Researcher: The target is a type II toxin-antitoxin system RelE/ParE family toxin from Myxococcota, possibly just one domain of it.

Its sequence is: MFLPAHPEALFELNQAVAWHEHERPGYGALLFAEVERKVAQAARLPRSGAPLPGFEAHHDVRKYVVRRFRYLVITALVDERLRVIAVAHTSREPGYWRDRLI

The starting minibinder, 73 residues long, is: QLAESFFAFRSDEEAEEYAKEFVKVFKAKYGDKFSEAELEEFLKGFLANHLRFLPEEKREKYFKFFLDALRNS

Predicted starting complex, target first:
Amino acid sequence: MFLPAHPEALFELNQAVAWHEHERPGYGALLFAEVERKVAQAARLPRSGAPLPGFEAHHDVRKYVVRRFRYLVITALVDERLRVIAVAHTSREPGYWRDRLI
Amino acid sequence: QLAESFFAFRSDEEAEEYAKEFVKVFKAKYGDKFSEAELEEFLKGFLANHLRFLPEEKREKYFKFFLDALRNS
């Protein structure tokens, strides 16, 4: 059972897409497609992402590496439903999205 | 099917509650940078891109949930 993505994850995605599209035309669309592929993978195989240590077990926090780009898709269980909680650039402080678990 | 994974709402009630959550975060991020009219135009553009794959009836209904949430916040 899926939750809609956390709003901050959508803002992160849109900012990343806009930035890459500005840097190289067409690359924002490529990034979006790769993120969609990882979200679809998480939906079909919710335990296929790499588990992240340091979080409550019931949240089952996992990361998915976005191929060709320096981003991670972060997923978690919130009220037993899978949610995309971040589209995180790898340069950001690990776990900065922790407050989105509640 | 999970084709619209970012906006995979189970019910209209879930979509309306999500719209309130979304607008709260949206205003926290952009509310001090834009006028009310500019915020509304920004929101419309943002949502049109993300809702475009939903059936027209759902798209219009859910779009209204977000706009009403913004105007009532």
């Amino acid at each position: 059972m899926f939750l809609p993505a956390h709003p901050e994850a959508l803002f992160e995605l849109n900012q990343a897409v806009a930035w890459h599209e500005h840097e190289r035309p067409g690359y924002g669309a490529l990034l979006f497609a790769e993120v969609e592929r990882k979200v679809a993978q998480a939906a079909r195989l919710p335990r296929s992402g790499a588990p992240l240590p340091g979080f409550e077990a019931h949240h089952d926090v996992r990361k998915y590496v976005v191929r060709r780009f320096r981003y991670l898709v972060i997923t978690a269980l919130v009220d037993e439903r899978l949610r995309v909680i971040a589209v995180a650039h790898t340069s950001r402080e690990p776990g900065y999205w922790r407050d989105r678990l509640i | 099917q999970l084709a619209e994974s970012f906006f995979a709402f189970r019910s209209d009630e879930e979509a309306e509650e999500y719209a309130k959550e979304f607008v709260k975060v949206f205003k926290a991020k952009y509310g001090d940078k834009f006028s009310e009219a500019e915020l509304e135009e920004f929101l419309k553009g943002f949502l049109a891109n993300h809702l475009r794959f939903l059936p027209e009836e759902k798209r219009e209904k859910y779009f209204k949930f977000f706009l009403d949430a913004l105007r009532n916040s």

How does it sit?

Modeller: All structures and binding effects here are computed estimates, untested by experiment. The binder's first helix and following loop lie along the target's N-terminal loop, with F6 making a backbone hydrogen bond to target A5. The second helix covers target P7 and F11, while F46 and H50 on the third reach target N14.

Researcher: Does a variant with the replacements S5K, E14D, V25D and F46M outperform the starting design?

Modeller: No, it is predicted to underperform by far, and yields no reliable pose. V25 rests against target P7, E8 and F11, where aspartate would put negative charge beside nonpolar rings and another acid. That may hurt, but the four replacements cannot be separated.

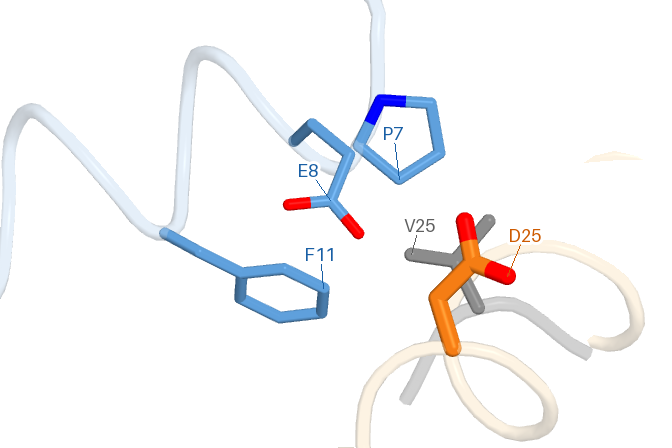
V25D is shown with target P7, E8 and F11, with the old side chain gray, the new one orange and target residues blue. These views use one predicted model apiece and draw its polar contacts as dashes; the text follows the consensus of the predictions, so the two can differ.

Researcher: Is S5L predicted to be the better binder?

Modeller: Yes, predicted far better, so it becomes the current lead. Serine in the first helix touches target F2, whereas leucine reaches target V39 and A40. Binder L2 also gains contact with target F32 and E36. The greasier side chain probably seats this helix against a nonpolar patch.

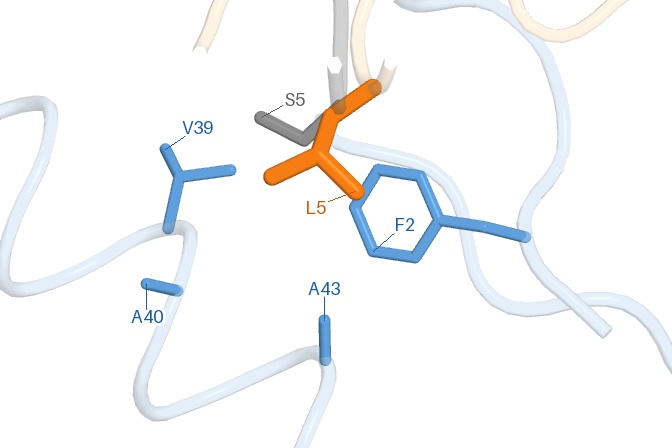
S5L is shown with target F2, V39, A40 and A43.

Researcher: Can you tell me whether H50T damages the interface?

Modeller: Yes, predicted binding suffers, and the current lead stays. Neither histidine nor threonine at this third-helix position holds a steady contact with the target here, so the contacts leave the decline unexplained.

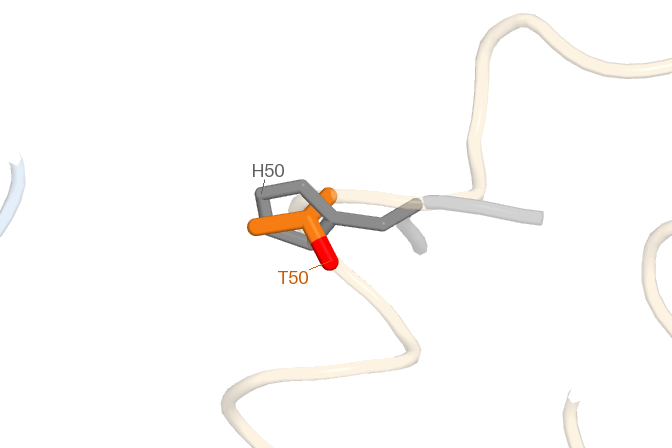
H50T is shown, with no target residue near enough to draw.

Researcher: Do A8S, Y30F and G31K together outperform the current lead?

Modeller: No, they are predicted to underperform. Loop position 8 only grazes target F2 and P4 either way. In the second helix, position 30 stays against target F11 and position 31 has no lasting contact. No cause stands out.

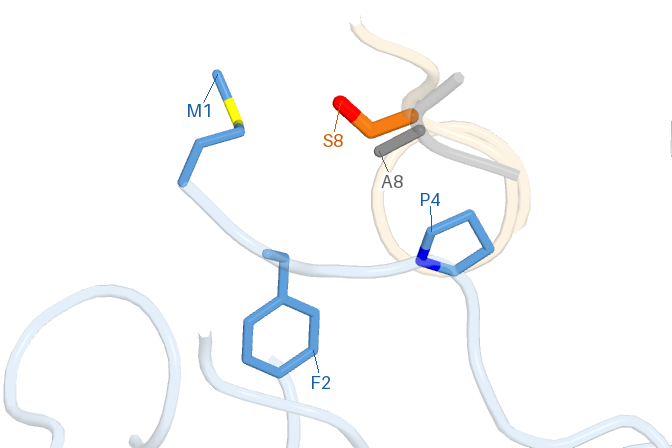
A8S is shown with target M1, F2 and P4.

Researcher: Is the variant with F6L, A8N, F22Y and Y30L predicted to be better?

Modeller: Yes, predicted better, and all four are carried forward. L6 gives up phenylalanine's packing but keeps the backbone bond to target A5, and N8 adds a hydrogen bond to the backbone of target F2. Y22 and L30 still touch target F11. Salt bridges to target R81 and R83 disappear, suggesting they are dispensable, though no single replacement can take the credit.

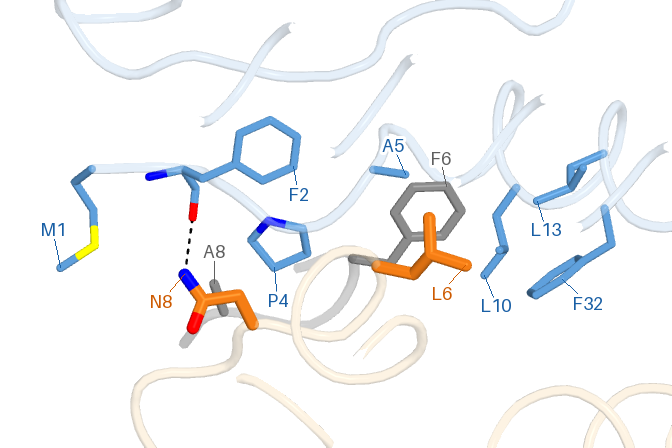
F6L and A8N are shown with target M1, F2, P4, A5, L10, L13 and F32.

Researcher: Does F7G harm the interface?

Modeller: No, predicted binding holds about level, so the current lead is kept. Glycine removes this loop residue's contact with target L10, and the backbone bond to target A5 passes from binder L6 to L5. The ring seems to contribute little.

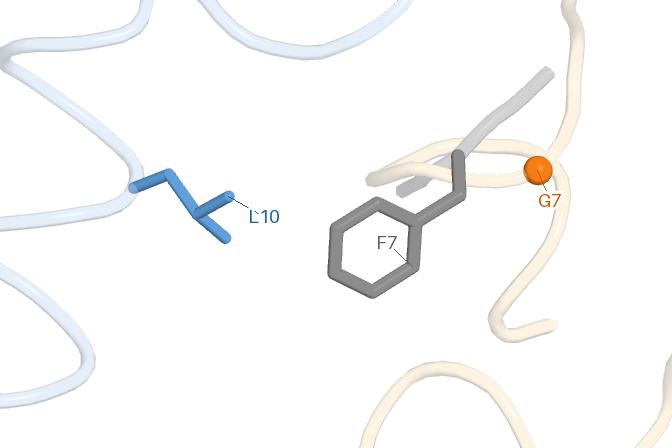
F7G is shown with target L10.

Researcher: Does combining L5Y, V25R and H50M outperform the current lead?

Modeller: No, it underperforms in the prediction. Y5 extends to target F2 and A43, M50 adds target L13, and R25 trades contact with target F11 for a salt bridge to target E8. Uncovering that ring could matter, but the step does not isolate it.

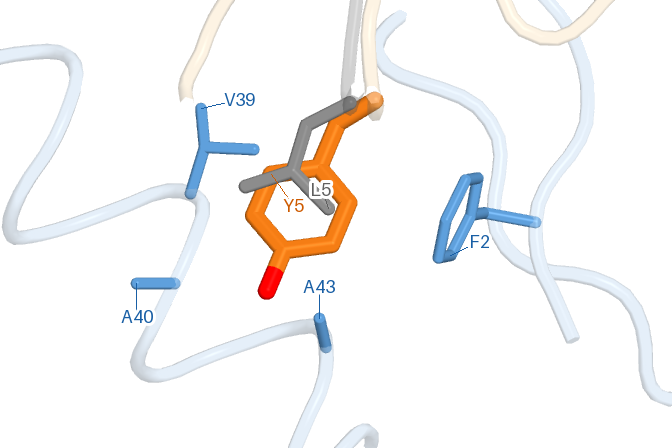
L5Y is shown with target F2, V39, A40 and A43.

Researcher: Is F26Y predicted to bind better?

Modeller: No, predicted comparable, and it is not kept. Either ring on the second helix lies against target F11, so the hydroxyl appears tolerated. Binder K29 loses its salt bridge to target E8 at no evident cost.

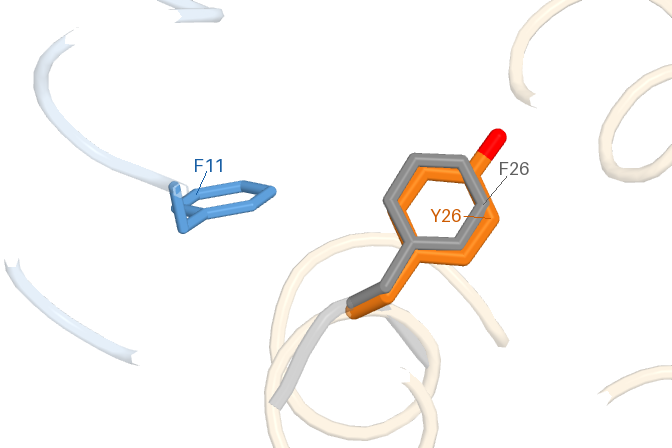
F26Y is shown with target F11.

Researcher: Can you tell me whether Y18R damages the interface?

Modeller: Yes, predicted binding suffers greatly, and no trustworthy pose emerges. From the second helix, Y18 nestles among target P4, A5, P7 and L10 and hydrogen bonds to the A5 backbone. A flexible, charged arginine is probably a poor substitute in this largely nonpolar niche.

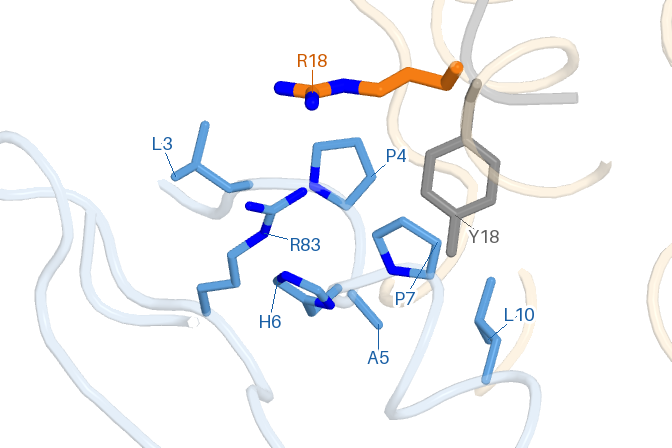
Y18R is shown with target L3, P4, A5, H6, P7, L10 and R83.

Researcher: Does F9L outperform the current lead?

Modeller: No, it is predicted to fall far short. The loop's F9 sits against target P4, while leucine makes no steady contact. Binder Y18 also loses P4, and binder N8 loses its hydrogen bond. Aromatic rings pack well on proline, and this one may brace its neighbors too.

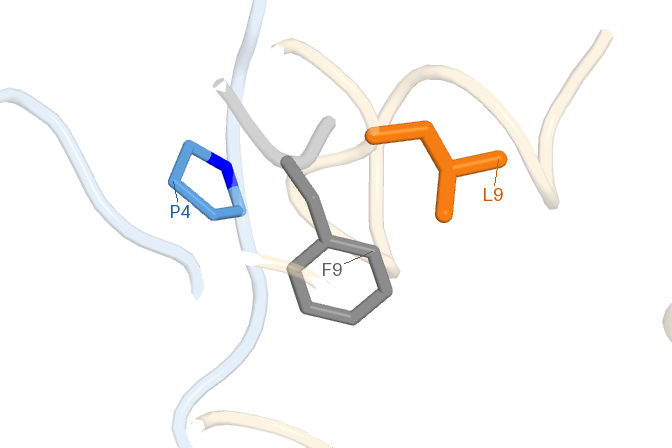
F9L is shown with target P4.

Researcher: Are Y18I, Y22M, V25L and K29R together predicted to be better?

Modeller: No, predicted far worse, with no dependable pose. All four lie on the second helix, along the face meeting target P7, E8, L10 and F11. Removing both tyrosine rings is a plausible cause, though the replacements' separate effects are unknown.

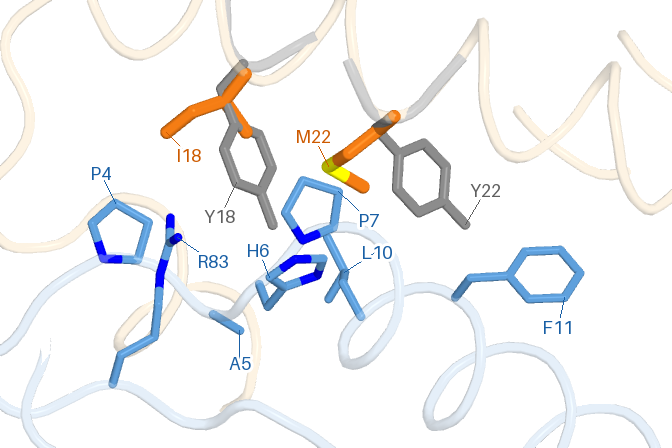
Y18I and Y22M, laid onto the earlier design's pose, are shown with target P4, A5, H6, P7, L10, F11 and R83.

Researcher: Does Y18M damage the interface?

Modeller: Yes, predicted binding suffers, though less than with arginine. Methionine retains target P7 and L10 but loses P4 and A5, including the hydrogen bond. Binder L6 and N8 also lose their bonds to the target's backbone. Nonpolar bulk apparently does only part of tyrosine's job.

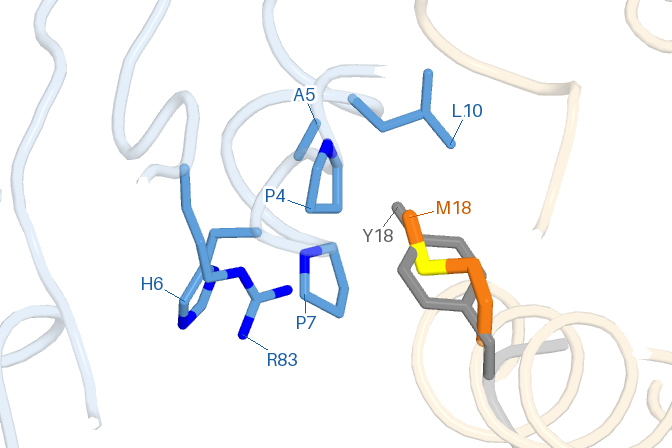
Y18M is shown with target P4, A5, H6, P7, L10 and R83.

Researcher: Does N8W outperform the current lead?

Modeller: No, they are predicted to perform alike, so N8 stays. Tryptophan merely brushes target F2 and P4, and asparagine's hydrogen bond to the F2 backbone is gone. That bond therefore looks optional.

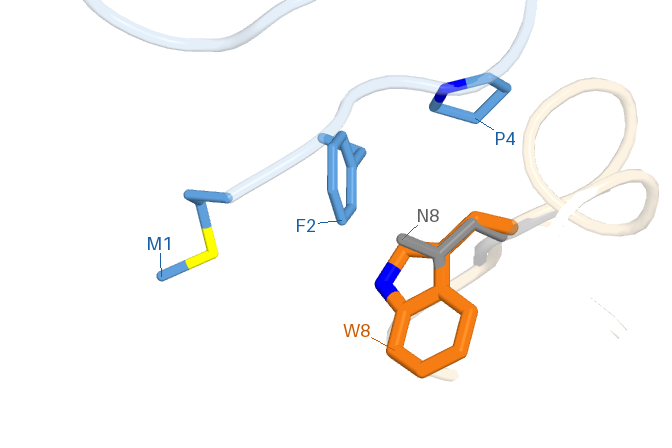
N8W is shown with target M1, F2 and P4.

Researcher: Is the variant with F7E, F9K, V25M and H50M predicted to be better?

Modeller: No, predicted far worse. The pose shifts, and M50 spreads from target F32 onto F2, L3 and L10. Meanwhile E7 leaves target L10, K9 leaves target P4, and the backbone bond to target A5 from binder L6 breaks. This fits a need for the F9 ring, although the other replacements may contribute.

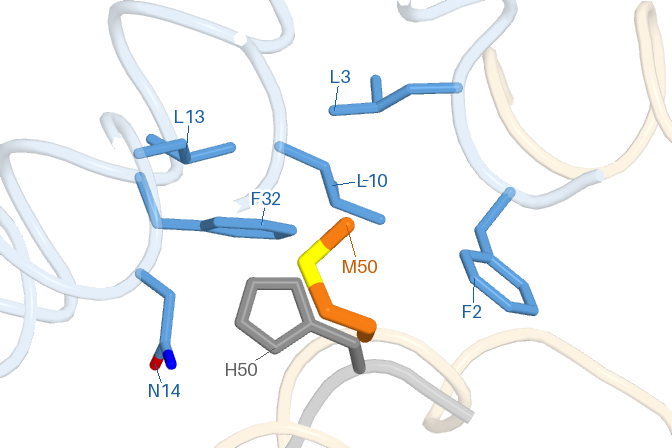
H50M is shown with target F2, L3, L10, L13, N14 and F32.

Researcher: Can you tell me whether F46Q damages the interface?

Modeller: No, predicted binding benefits greatly, and this becomes the current lead. On the third helix, phenylalanine touches target L10 and N14. Glutamine stays against N14 and hydrogen bonds to it, while binder H50 picks up L10. An amide with this reach seems to suit the polar spot better than a ring.

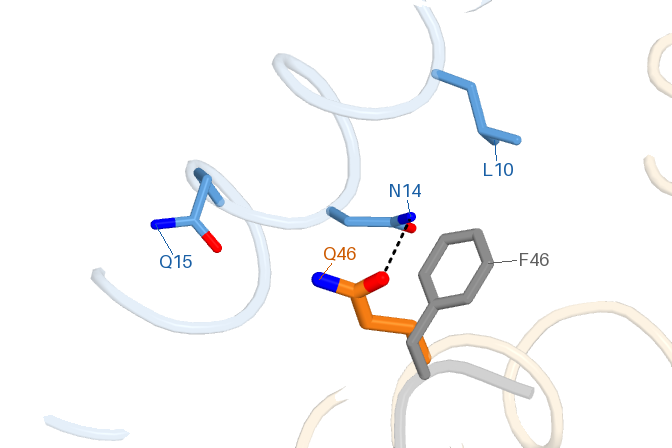
F46Q is shown with target L10, N14 and Q15.

Researcher: Do L2P, H50T and F53K together outperform the current lead?

Modeller: Yes, they are predicted to outperform it, and all three are kept. Where F53 has no steady contact, K53 lies against target F32 and forms a salt bridge with target E36. P2 touches target E36 and A40. T50 swaps target L10 for L13 and keeps histidine's hydrogen bond to target N14, while binder Q46 loses its own. The salt bridge may help, but credit is shared, and H50T alone fares worse in the earlier background.

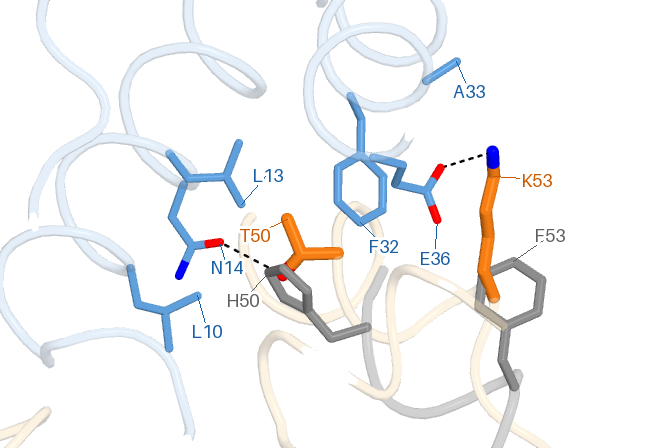
H50T and F53K are shown with target L10, L13, N14, F32, A33 and E36.

Researcher: Is R52T predicted to bind better?

Modeller: No, predicted comparable, so R52 remains. Neither side chain at this loop position engages the target steadily, which probably explains the indifference.

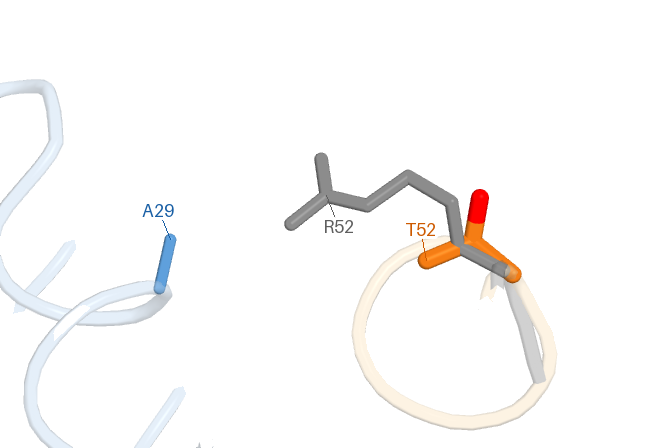
R52T is shown with target A29.

Researcher: Does Q46N damage the interface?

Modeller: Yes, predicted binding suffers greatly. In the current lead, Q46 rests on target N14 and hydrogen bonds to target Q15. Asparagine instead bonds to N14 and touches target F11, in a different pose. Being one carbon shorter, it may be unable to place its amide from the original arrangement.

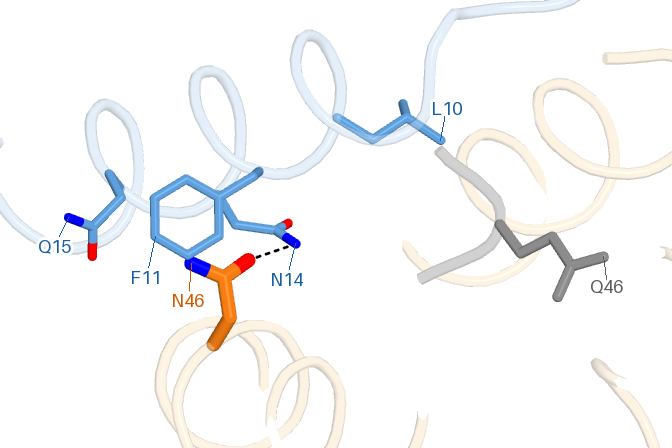
Q46N, with the old binder laid onto the new pose, is shown with target L10, F11, N14 and Q15.

Researcher: Which design comes out best overall?

Modeller: The one carrying L2P, S5L, F6L, A8N, F22Y, Y30L, F46Q, H50T and F53K. It is predicted to bind far better than the start, with a confidently modeled interface.

Its sequence is: QPAELLFNFRSDEEAEEYAKEYVKVFKAKLGDKFSEAELEEFLKGQLANTLRKLPEEKREKYFKFFLDALRNS

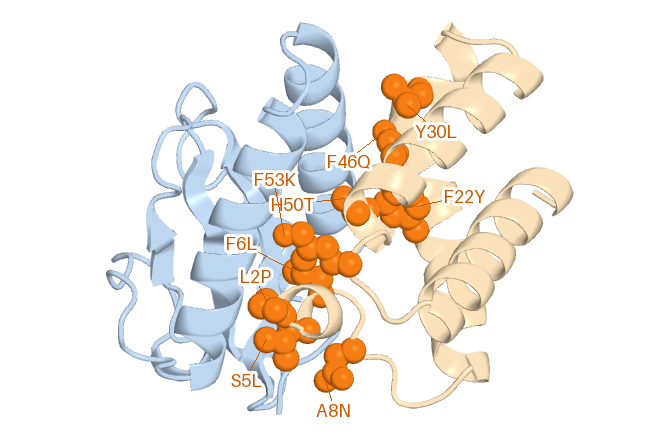
The final complex is shown with the target pale blue, the binder pale orange and side chains that differ from the start as orange spheres.

Researcher: What does this target want from a binder?

Modeller: The predictions favor aromatic rings around the target's prolines: F9 on P4, and Y18 between P4 and P7, bonded to the A5 backbone. They favor leucine at binder position 5, near target V39, and glutamine at 46, beside target N14 and Q15. The best design also covers target F11 with Y22, V25, F26 and L30, and pairs K53 with target E36, though their individual worth is less certain.

Binder positions 7, 8 and 52 tolerate the single replacements tried. The predictions argue against giving up the rings at 9 or 18, or shortening Q46 to asparagine. Charge at 25 is suspect, but appears only alongside other replacements. New contacts elsewhere do not seem to compensate for losing hold of the target's N-terminal loop.